The binder covers a mostly helical patch on L-dopachrome isomerase from Mytilus, along with a few neighboring loop residues. This surface mixes charged and polar side chains with the nonpolar surfaces of proline and leucine. The binder is a nanobody, which reaches the patch through its three variable loops, CDR1, CDR2 and CDR3.

Target sequence: MPKIIIHTNLKDEDIPAGFEHTVAVKVSEVVNYSTENIYVSITRGDRMSHNGSSDPMAFIDMMTCDRFNEKNNPEYSRQFLKFFCKELRLPLSRVLIQYHETQIHDYGYIRE

Starting nanobody: EVQLVESGGGLVQAGGSLRLFCAASGFTFSNSTMAWLRQAPGKRREWVADILNPVITGYADSVKDRFTISRDNAKNTVSLQMNSLKPEDTAIYFCARALTPLTDDEEDVDELVDYWGQGTQVTVSS

Computed backbone of the complex, before any changes:
Amino acid sequence: MPKIIIHTNLKDEDIPAGFEHTVAVKVSEVVNYSTENIYVSITRGDRMSHNGSSDPMAFIDMMTCDRFNEKNNPEYSRQFLKFFCKELRLPLSRVLIQYHETQIHDYGYIRE
Amino acid sequence: EVQLVESGGGLVQAGGSLRLFCAASGFTFSNSTMAWLRQAPGKRREWVADILNPVITGYADSVKDRFTISRDNAKNTVSLQMNSLKPEDTAIYFCARALTPLTDDEEDVDELVDYWGQGTQVTVSS
Repeated sequence: MPKIIIHTNLKDEDIPAGFEHTVAVKVSEVVNYSTENIYVSITRGDRMSHNGSSDPMAFIDMMTCDRFNEKNNPEYSRQFLKFFCKELRLPLSRVLIQYHETQIHDYGYIRE
Repeated sequence: EVQLVESGGGLVQAGGSLRLFCAASGFTFSNSTMAWLRQAPGKRREWVADILNPVITGYADSVKDRFTISRDNAKNTVSLQMNSLKPEDTAIYFCARALTPLTDDEEDVDELVDYWGQGTQVTVSS
């Protein structure tokens, strides 16, 4: 059940149209989950800092089950960092991805 | 000014090993993606390996399990250990700073790199 939260100080106009759907497709491809099970949220206009600078940046929280571990995460990072840096036009040094391995009982939801 | 200086190239027999080194200066090395690329005679430059940090590394399929990229942020160096060398590995090897993690299927890898070294020749004889 992937849940993706994108935090950025980018303005809405600097984020590709439909980016939340594009992210869902990319996450589906990389971690092998159906897009119907993927939740994406974009929080833009945040006050953010890294290395003494408020230049454009992004911080991405990724939560899911049975995917994130020491073995898998390095390759996920290569693919996701390339993706987010390209799509958001950010330098590699200003994108951070944090992985959160979770269990089904951590989520409250109803499937149709 | 950004400088990337390669060393460690040479002539080696098939099955042998070489270790390439790249000394970097003029930029914040520790947060830069470093890469090795190569160009064989008459061929386009191709990606060999990259390293974002000591944990996040990538390799072209042709060199996977034979080559190892590593970095030393205290010395501003990146290295490429090349084992089980084949004549097909004969090329000029370039150290580079990459703008993005690279892949085997890049049609124009040169556009994804902002700085290059002068290259070091590796020749693998049969």

All structures and binding outcomes here are computational estimates, and none has been measured. Residues are numbered sequentially along each chain, not by an antibody scheme. Each trial alters the best design so far, called the reference, and is compared with it. The starting nanobody is the first reference.

## Trial 1: N31L and D50Y

What happens when the nanobody takes N31L in CDR1 and D50Y in CDR2?

Result: Computed binding goes down sharply. In the reference, Asn31 rests against target Ser93, and Asp50 forms a salt bridge with target Arg78. The variant cannot be placed reliably on the target. Tyrosine lacks the bridge's negative charge, a plausible cause, but the two changes are not separated here.

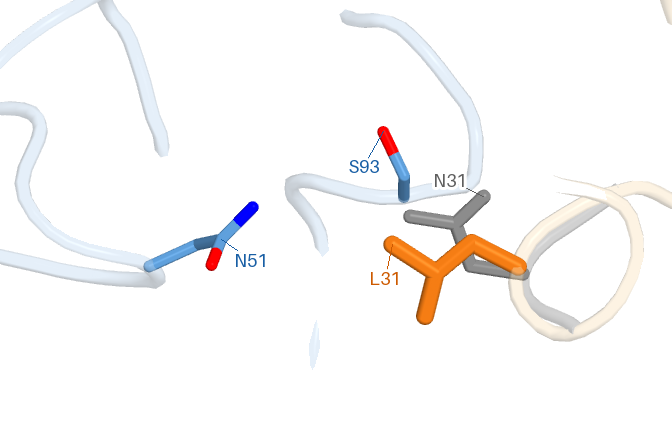
N31L overlaid on the reference pose near target Asn51 and Ser93, with the old side chain gray, the new one orange and target residues blue. Each close-up shows one of several predicted models, with close polar atoms joined by dashes; the text goes by what most predictions agree on, which may be fewer bonds.

## Trial 2: D50W

How does D50W fare on its own?

Result: It brings a large predicted loss. A bulky, neutral ring system replaces the small carboxylate that pairs with target Arg78, and no dependable binding arrangement emerges. Losing the charge pair probably matters, and crowding may add to the cost.

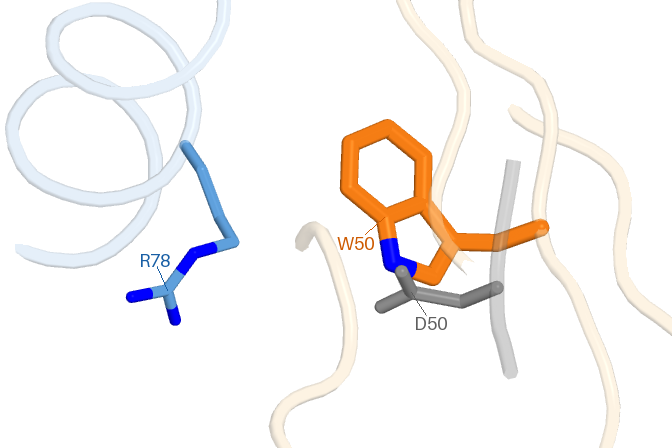
D50W beside target Arg78.

## Trial 3: L52W

What does a larger hydrophobic side chain, L52W, do in CDR2?

Result: It is expected to reduce affinity. The nanobody's Leu52 only grazes target Arg78 and Leu81, and with tryptophan the bound position becomes uncertain. Light contact may not mean there is room for a large, rigid ring.

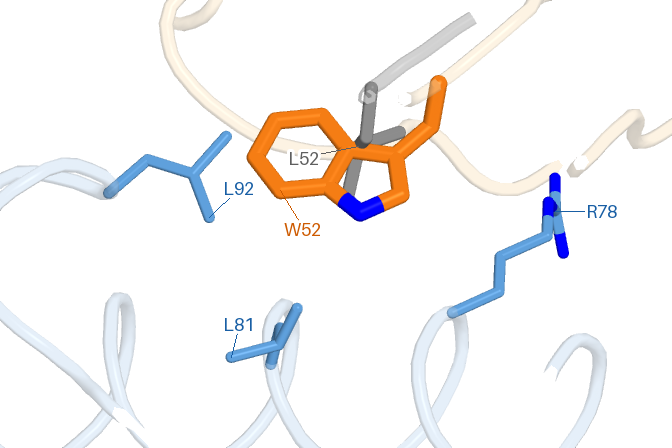
L52W with target Arg78, Leu81 and Leu92.

## Trial 4: V55Q

Does making CDR2 more polar with V55Q alter binding?

Result: Computed binding stays about level, and the reference is kept. Val55 sits against target Pro74, whereas glutamine only brushes it. The nanobody's neighboring Ile56 also loses its packing with target Ser77. These contacts seem able to loosen at little overall cost.

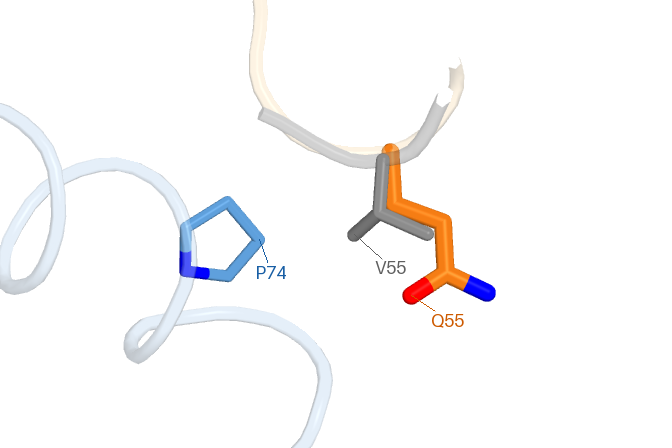
V55Q next to target Pro74.

## Trial 5: N31E and E106D

What follows from pairing N31E in CDR1 with E106D in CDR3?

Result: The pair is expected to enhance affinity, and both changes enter the reference. Where Asn31 lies against target Ser93, the longer Glu31 hydrogen bonds to target Asn51. Asp106, though shorter than glutamate, keeps the salt bridge to target Lys82. The new hydrogen bond could explain the gain, but neither change is tested alone.

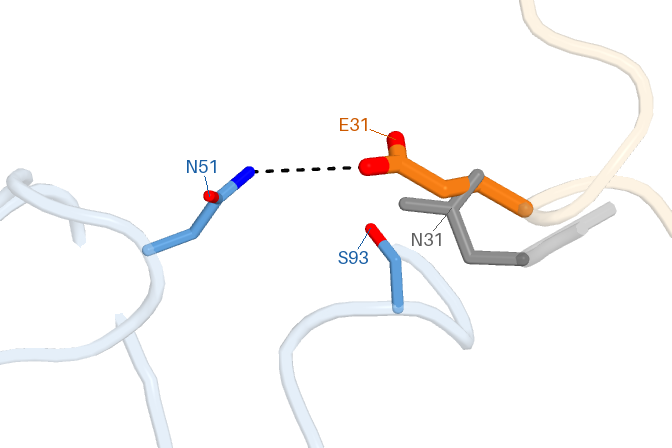
N31E with target Asn51 and Ser93.

## Trial 6: P101F

How does CDR3 respond to P101F?

Result: Computed binding goes down. Pro101 nestles against target Arg78, Lys82 and Leu92, and its backbone hydrogen bonds to Lys82. The phenylalanine variant has no well-defined placement. Proline's compact ring restricts the backbone, so it may supply a fit and loop shape that a larger hydrophobic residue cannot.

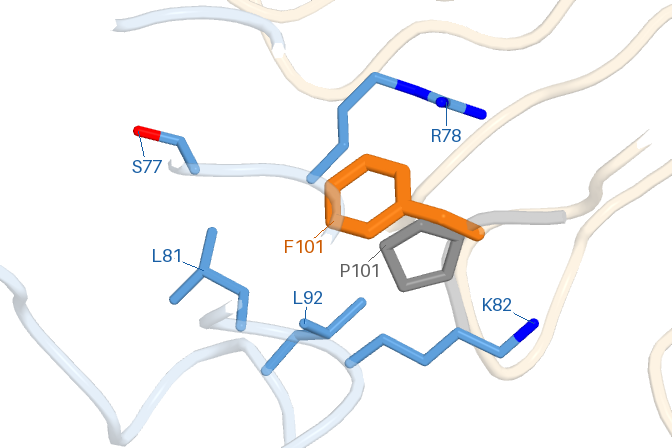
P101F among target Ser77, Arg78, Leu81, Lys82 and Leu92.

## Trial 7: P101R and L102I

What about changing two CDR3 neighbors, with P101R and L102I?

Result: The predicted loss is large. The reference has Pro101's contacts plus a hydrogen bond from the Leu102 backbone to target Arg78, while the variant's contacts are unresolved. Arginine may be repelled by target Arg78 and Lys82, and either change could reshape the loop.

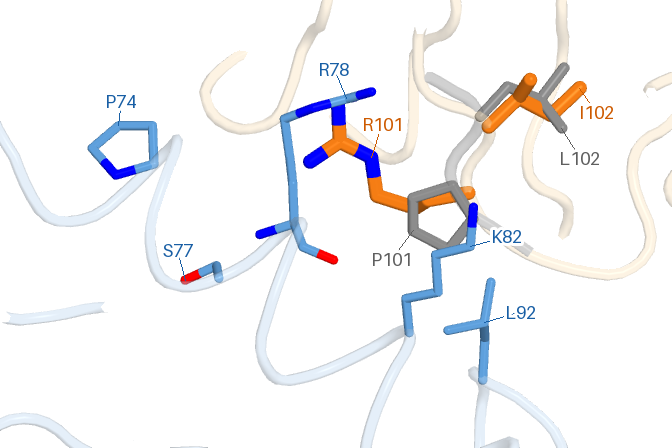
P101R and L102I overlaid on the reference pose, with target Pro74, Ser77, Arg78, Lys82 and Leu92.

## Trial 8: L99Q and T100D

Where do L99Q and T100D, both in CDR3, take the design?

Result: They are expected to reduce affinity greatly. Leu99 lightly touches target Leu92 and Thr100 leans on target Lys82, but the variant finds no convincing fit. An acid near a lysine is therefore no guarantee of a predicted gain. The loop's shape may suffer, though either change could be responsible.

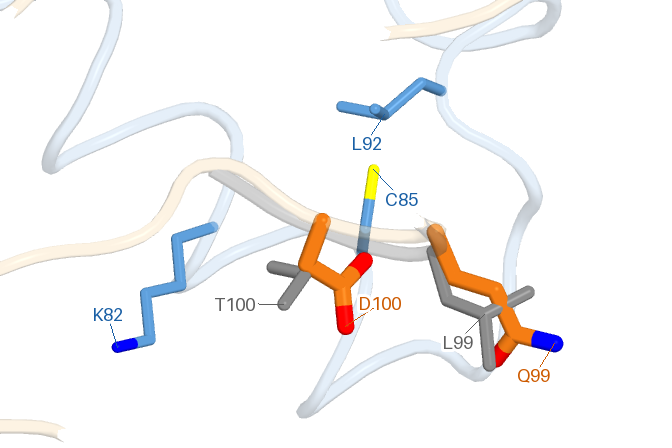
L99Q and T100D near target Lys82, Cys85 and Leu92.

## Trial 9: V55A and P101F

What happens when V55A accompanies P101F?

Result: Computed binding falls steeply. The changes replace Val55, which meets target Pro74, and Pro101, which meets target Arg78, Lys82 and Leu92. No trustworthy complex is predicted. The drop exceeds that for P101F alone, suggesting that trimming valine to alanine adds a cost in this setting.

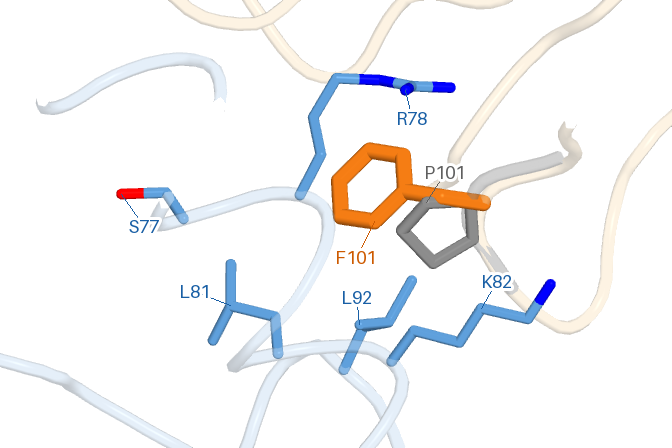
P101F with target Ser77, Arg78, Leu81, Lys82 and Leu92.

## Trial 10: D50Q and T103D

What if D50Q removes an acid from CDR2 while T103D adds one to CDR3?

Result: The combination gives a predicted loss. The salt bridge to target Arg78 disappears, and Gln50 holds no lasting contact with the target. Asp103 packs against target Lys82, which threonine only skims, and the nanobody's Pro101 gains contact with target Leu81. The added packing apparently does not make up for the missing bridge.

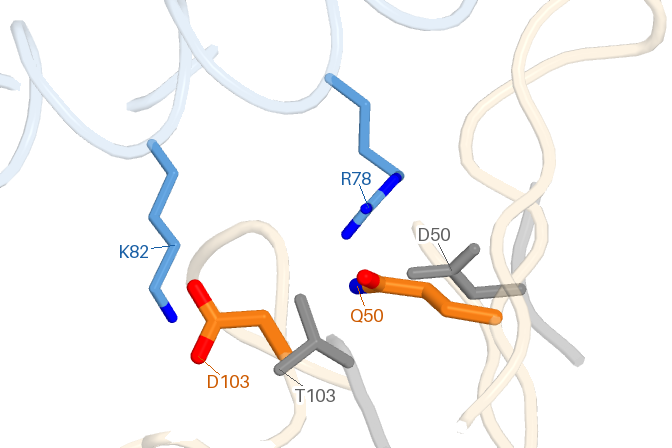
D50Q and T103D with target Arg78 and Lys82.

## Trial 11: L102F

Does an aromatic ring in CDR3, through L102F, make a difference?

Result: Predicted affinity is essentially unchanged, so the reference keeps leucine. Both Leu102 and Phe102 hydrogen bond to target Arg78 through their backbone. A contact made by the main chain can survive a side chain swap, which probably explains the tolerance.

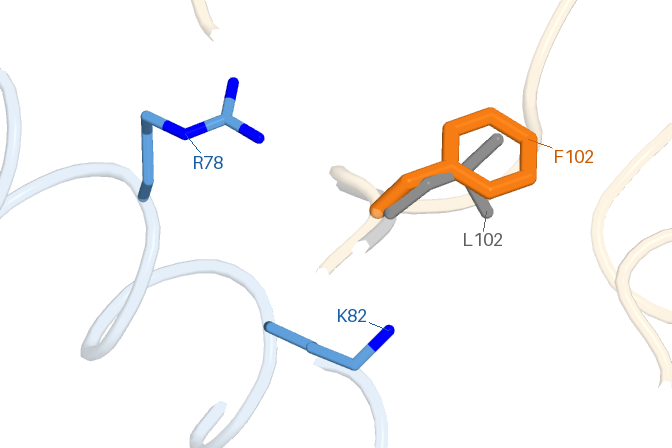
L102F beside target Arg78 and Lys82.

## Trial 12: G58L

What comes of adding a side chain to CDR2 with G58L?

Result: Computed binding goes far down. Gly58 makes only glancing contact with target Arg78, and the leucine variant has no clear bound position. Glycine may be needed because space is tight, or because it permits backbone angles that leucine disfavors.

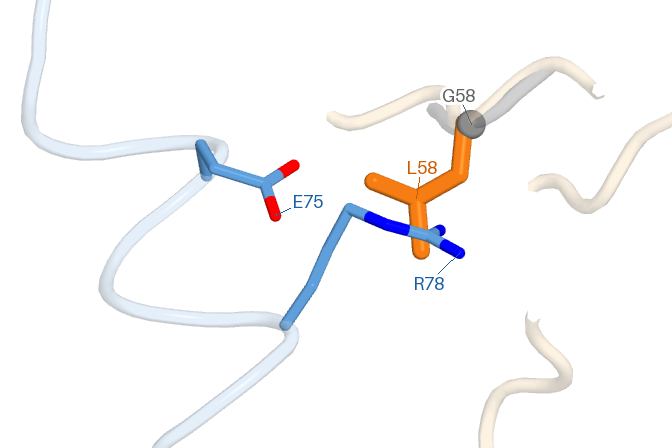
G58L overlaid on the reference pose near target Glu75 and Arg78.

## Trial 13: D50P

How does the nanobody handle D50P?

Result: This change is expected to reduce affinity severely. Proline cannot reproduce Asp50's salt bridge with target Arg78, and the variant's placement is unreliable. It may also distort the backbone. Since a compact residue fares poorly here as well as a bulky one, lost charge is the simplest shared explanation.

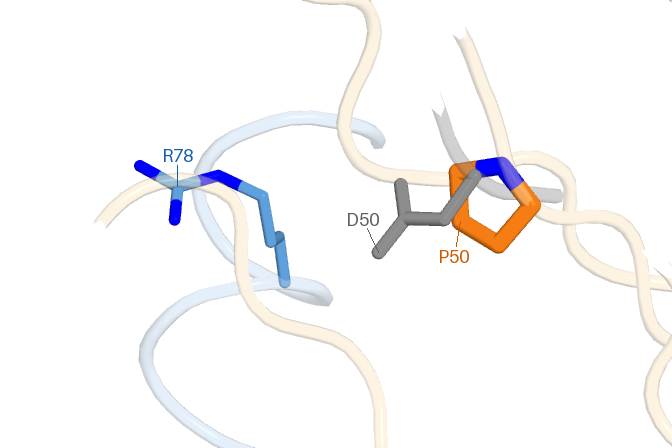
D50P next to target Arg78.

## Trial 14: I56F and L102D

What is the effect of I56F in CDR2 together with L102D in CDR3?

Result: A large predicted loss follows. Ile56 lies against target Ser77 and Arg78, and the Leu102 backbone bonds to that same arginine. The new residues' contacts cannot be assigned with confidence. Phenylalanine might crowd the helix, or aspartate might unsettle CDR3, and this trial cannot tell the two apart.

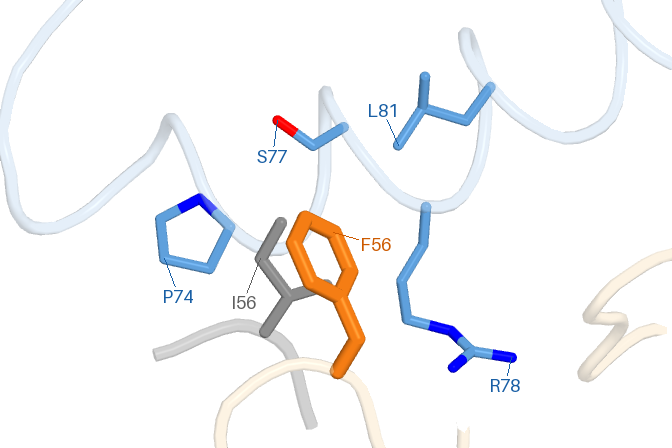
I56F with target Pro74, Ser77, Arg78 and Leu81.

## Trial 15: T33A and T103D

What is the effect of T33A in CDR1 alongside T103D?

Result: Computed binding goes up sharply, and both changes join the reference. Ala33, like threonine before it, only grazes target Leu92. Asp103 turns a faint contact with target Lys82 into a salt bridge, this time with the nanobody's Asp50 still present. That bridge is a plausible contributor, but T33A may share the credit.

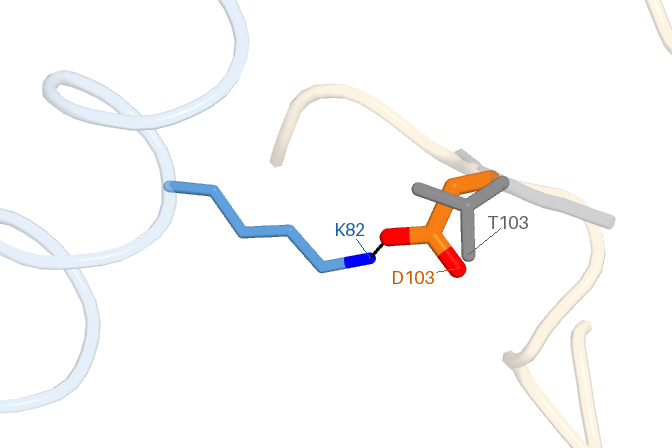
T103D beside target Lys82.

## Trial 16: D103Y

What happens when D103Y replaces that new acid with tyrosine?

Result: There is a predicted gain, and Tyr103 is carried forward. It gives up the salt bridge but packs against target Lys82, and hydrogen bonds to target Glu75 and the backbone of target Gln79. The nanobody's Thr100 also regains packing against Lys82. Tyrosine seems to suit this spot because its ring can rest on lysine's hydrocarbon stem while its hydroxyl reaches polar partners.

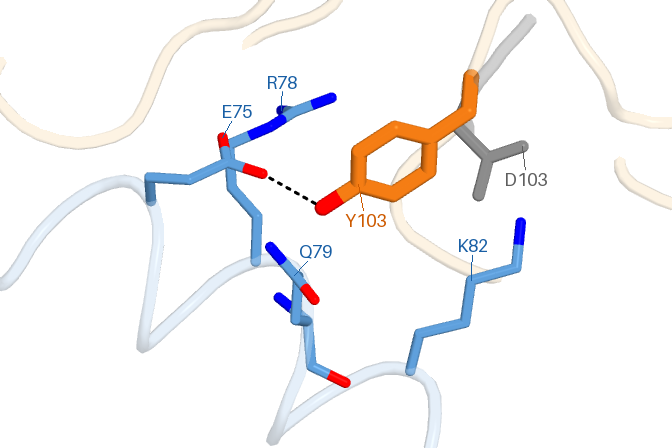
D103Y among target Glu75, Arg78, Gln79 and Lys82.

## Trial 17: D50A and V55W

How do D50A and V55W fare together in CDR2?

Result: They are expected to reduce affinity substantially, so the reference stands. Alanine cannot form Asp50's salt bridge with target Arg78, and tryptophan adds bulk where Val55 meets target Pro74. The variant has no reliable fit. The loss agrees with the other Asp50 replacements, although V55W may contribute.

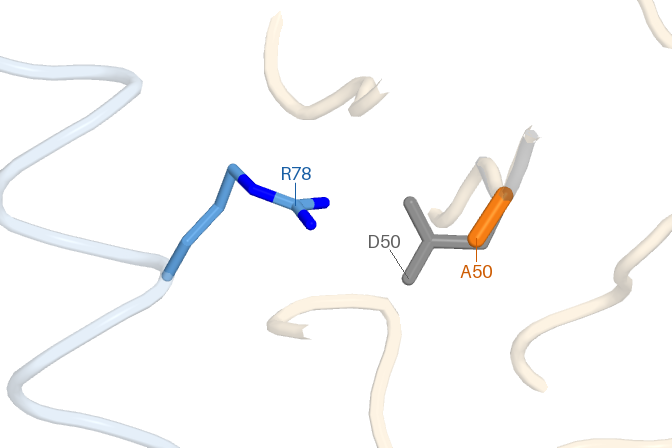
D50A overlaid on the reference pose beside target Arg78.

## What this target wants

The best design overall comes from trial 16 and carries N31E, T33A, T103Y and E106D relative to the start. Its computed binding is far stronger than the starting nanobody's, and its interface is predicted with confidence.

Final nanobody: EVQLVESGGGLVQAGGSLRLFCAASGFTFSESAMAWLRQAPGKRREWVADILNPVITGYADSVKDRFTISRDNAKNTVSLQMNSLKPEDTAIYFCARALTPLYDDDEDVDELVDYWGQGTQVTVSS

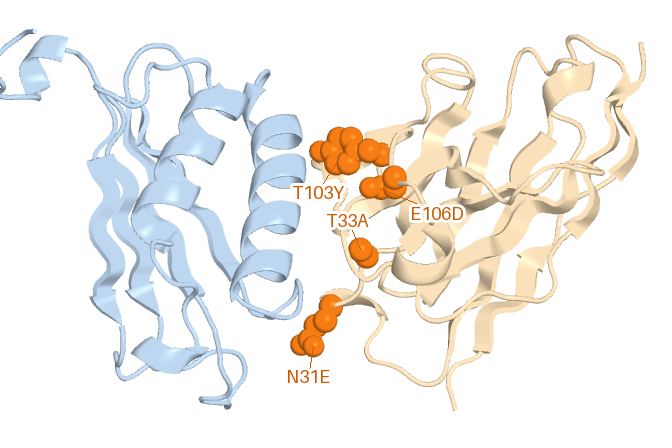
The final complex, with the target pale blue, the nanobody pale orange and side chains that differ from the start as orange spheres.

The predictions favor a binder organized around two positive residues on the target helix, Arg78 and Lys82, each with an acidic partner. The nanobody's Asp50 pairs with Arg78, and every variant lacking it shows a predicted loss. Either aspartate or glutamate at binder position 106 bridges to Lys82.

Close packing surrounds these charge pairs. On the nanobody, the predictions favor compact Pro101 against both basic residues and target Leu92, with Thr100 alongside, and branched Val55 and Ile56 along the helix. Position 102 bonds through its backbone and accepts leucine or phenylalanine, while position 55 tolerates glutamine. At 103, tyrosine is the best residue tried, combining packing with hydrogen bonds. Glu31 adds a hydrogen bond to target Asn51, though its individual value, like that of Ala33 and Asp106, is unresolved.

The predictions argue against removing the binder's charge at 50 or adding bulk at 52, 58 or 101. Paired changes also suggest caution with a positive charge at 101, more polar residues at 99 and 100, an aromatic ring at 56 or an acid at 102.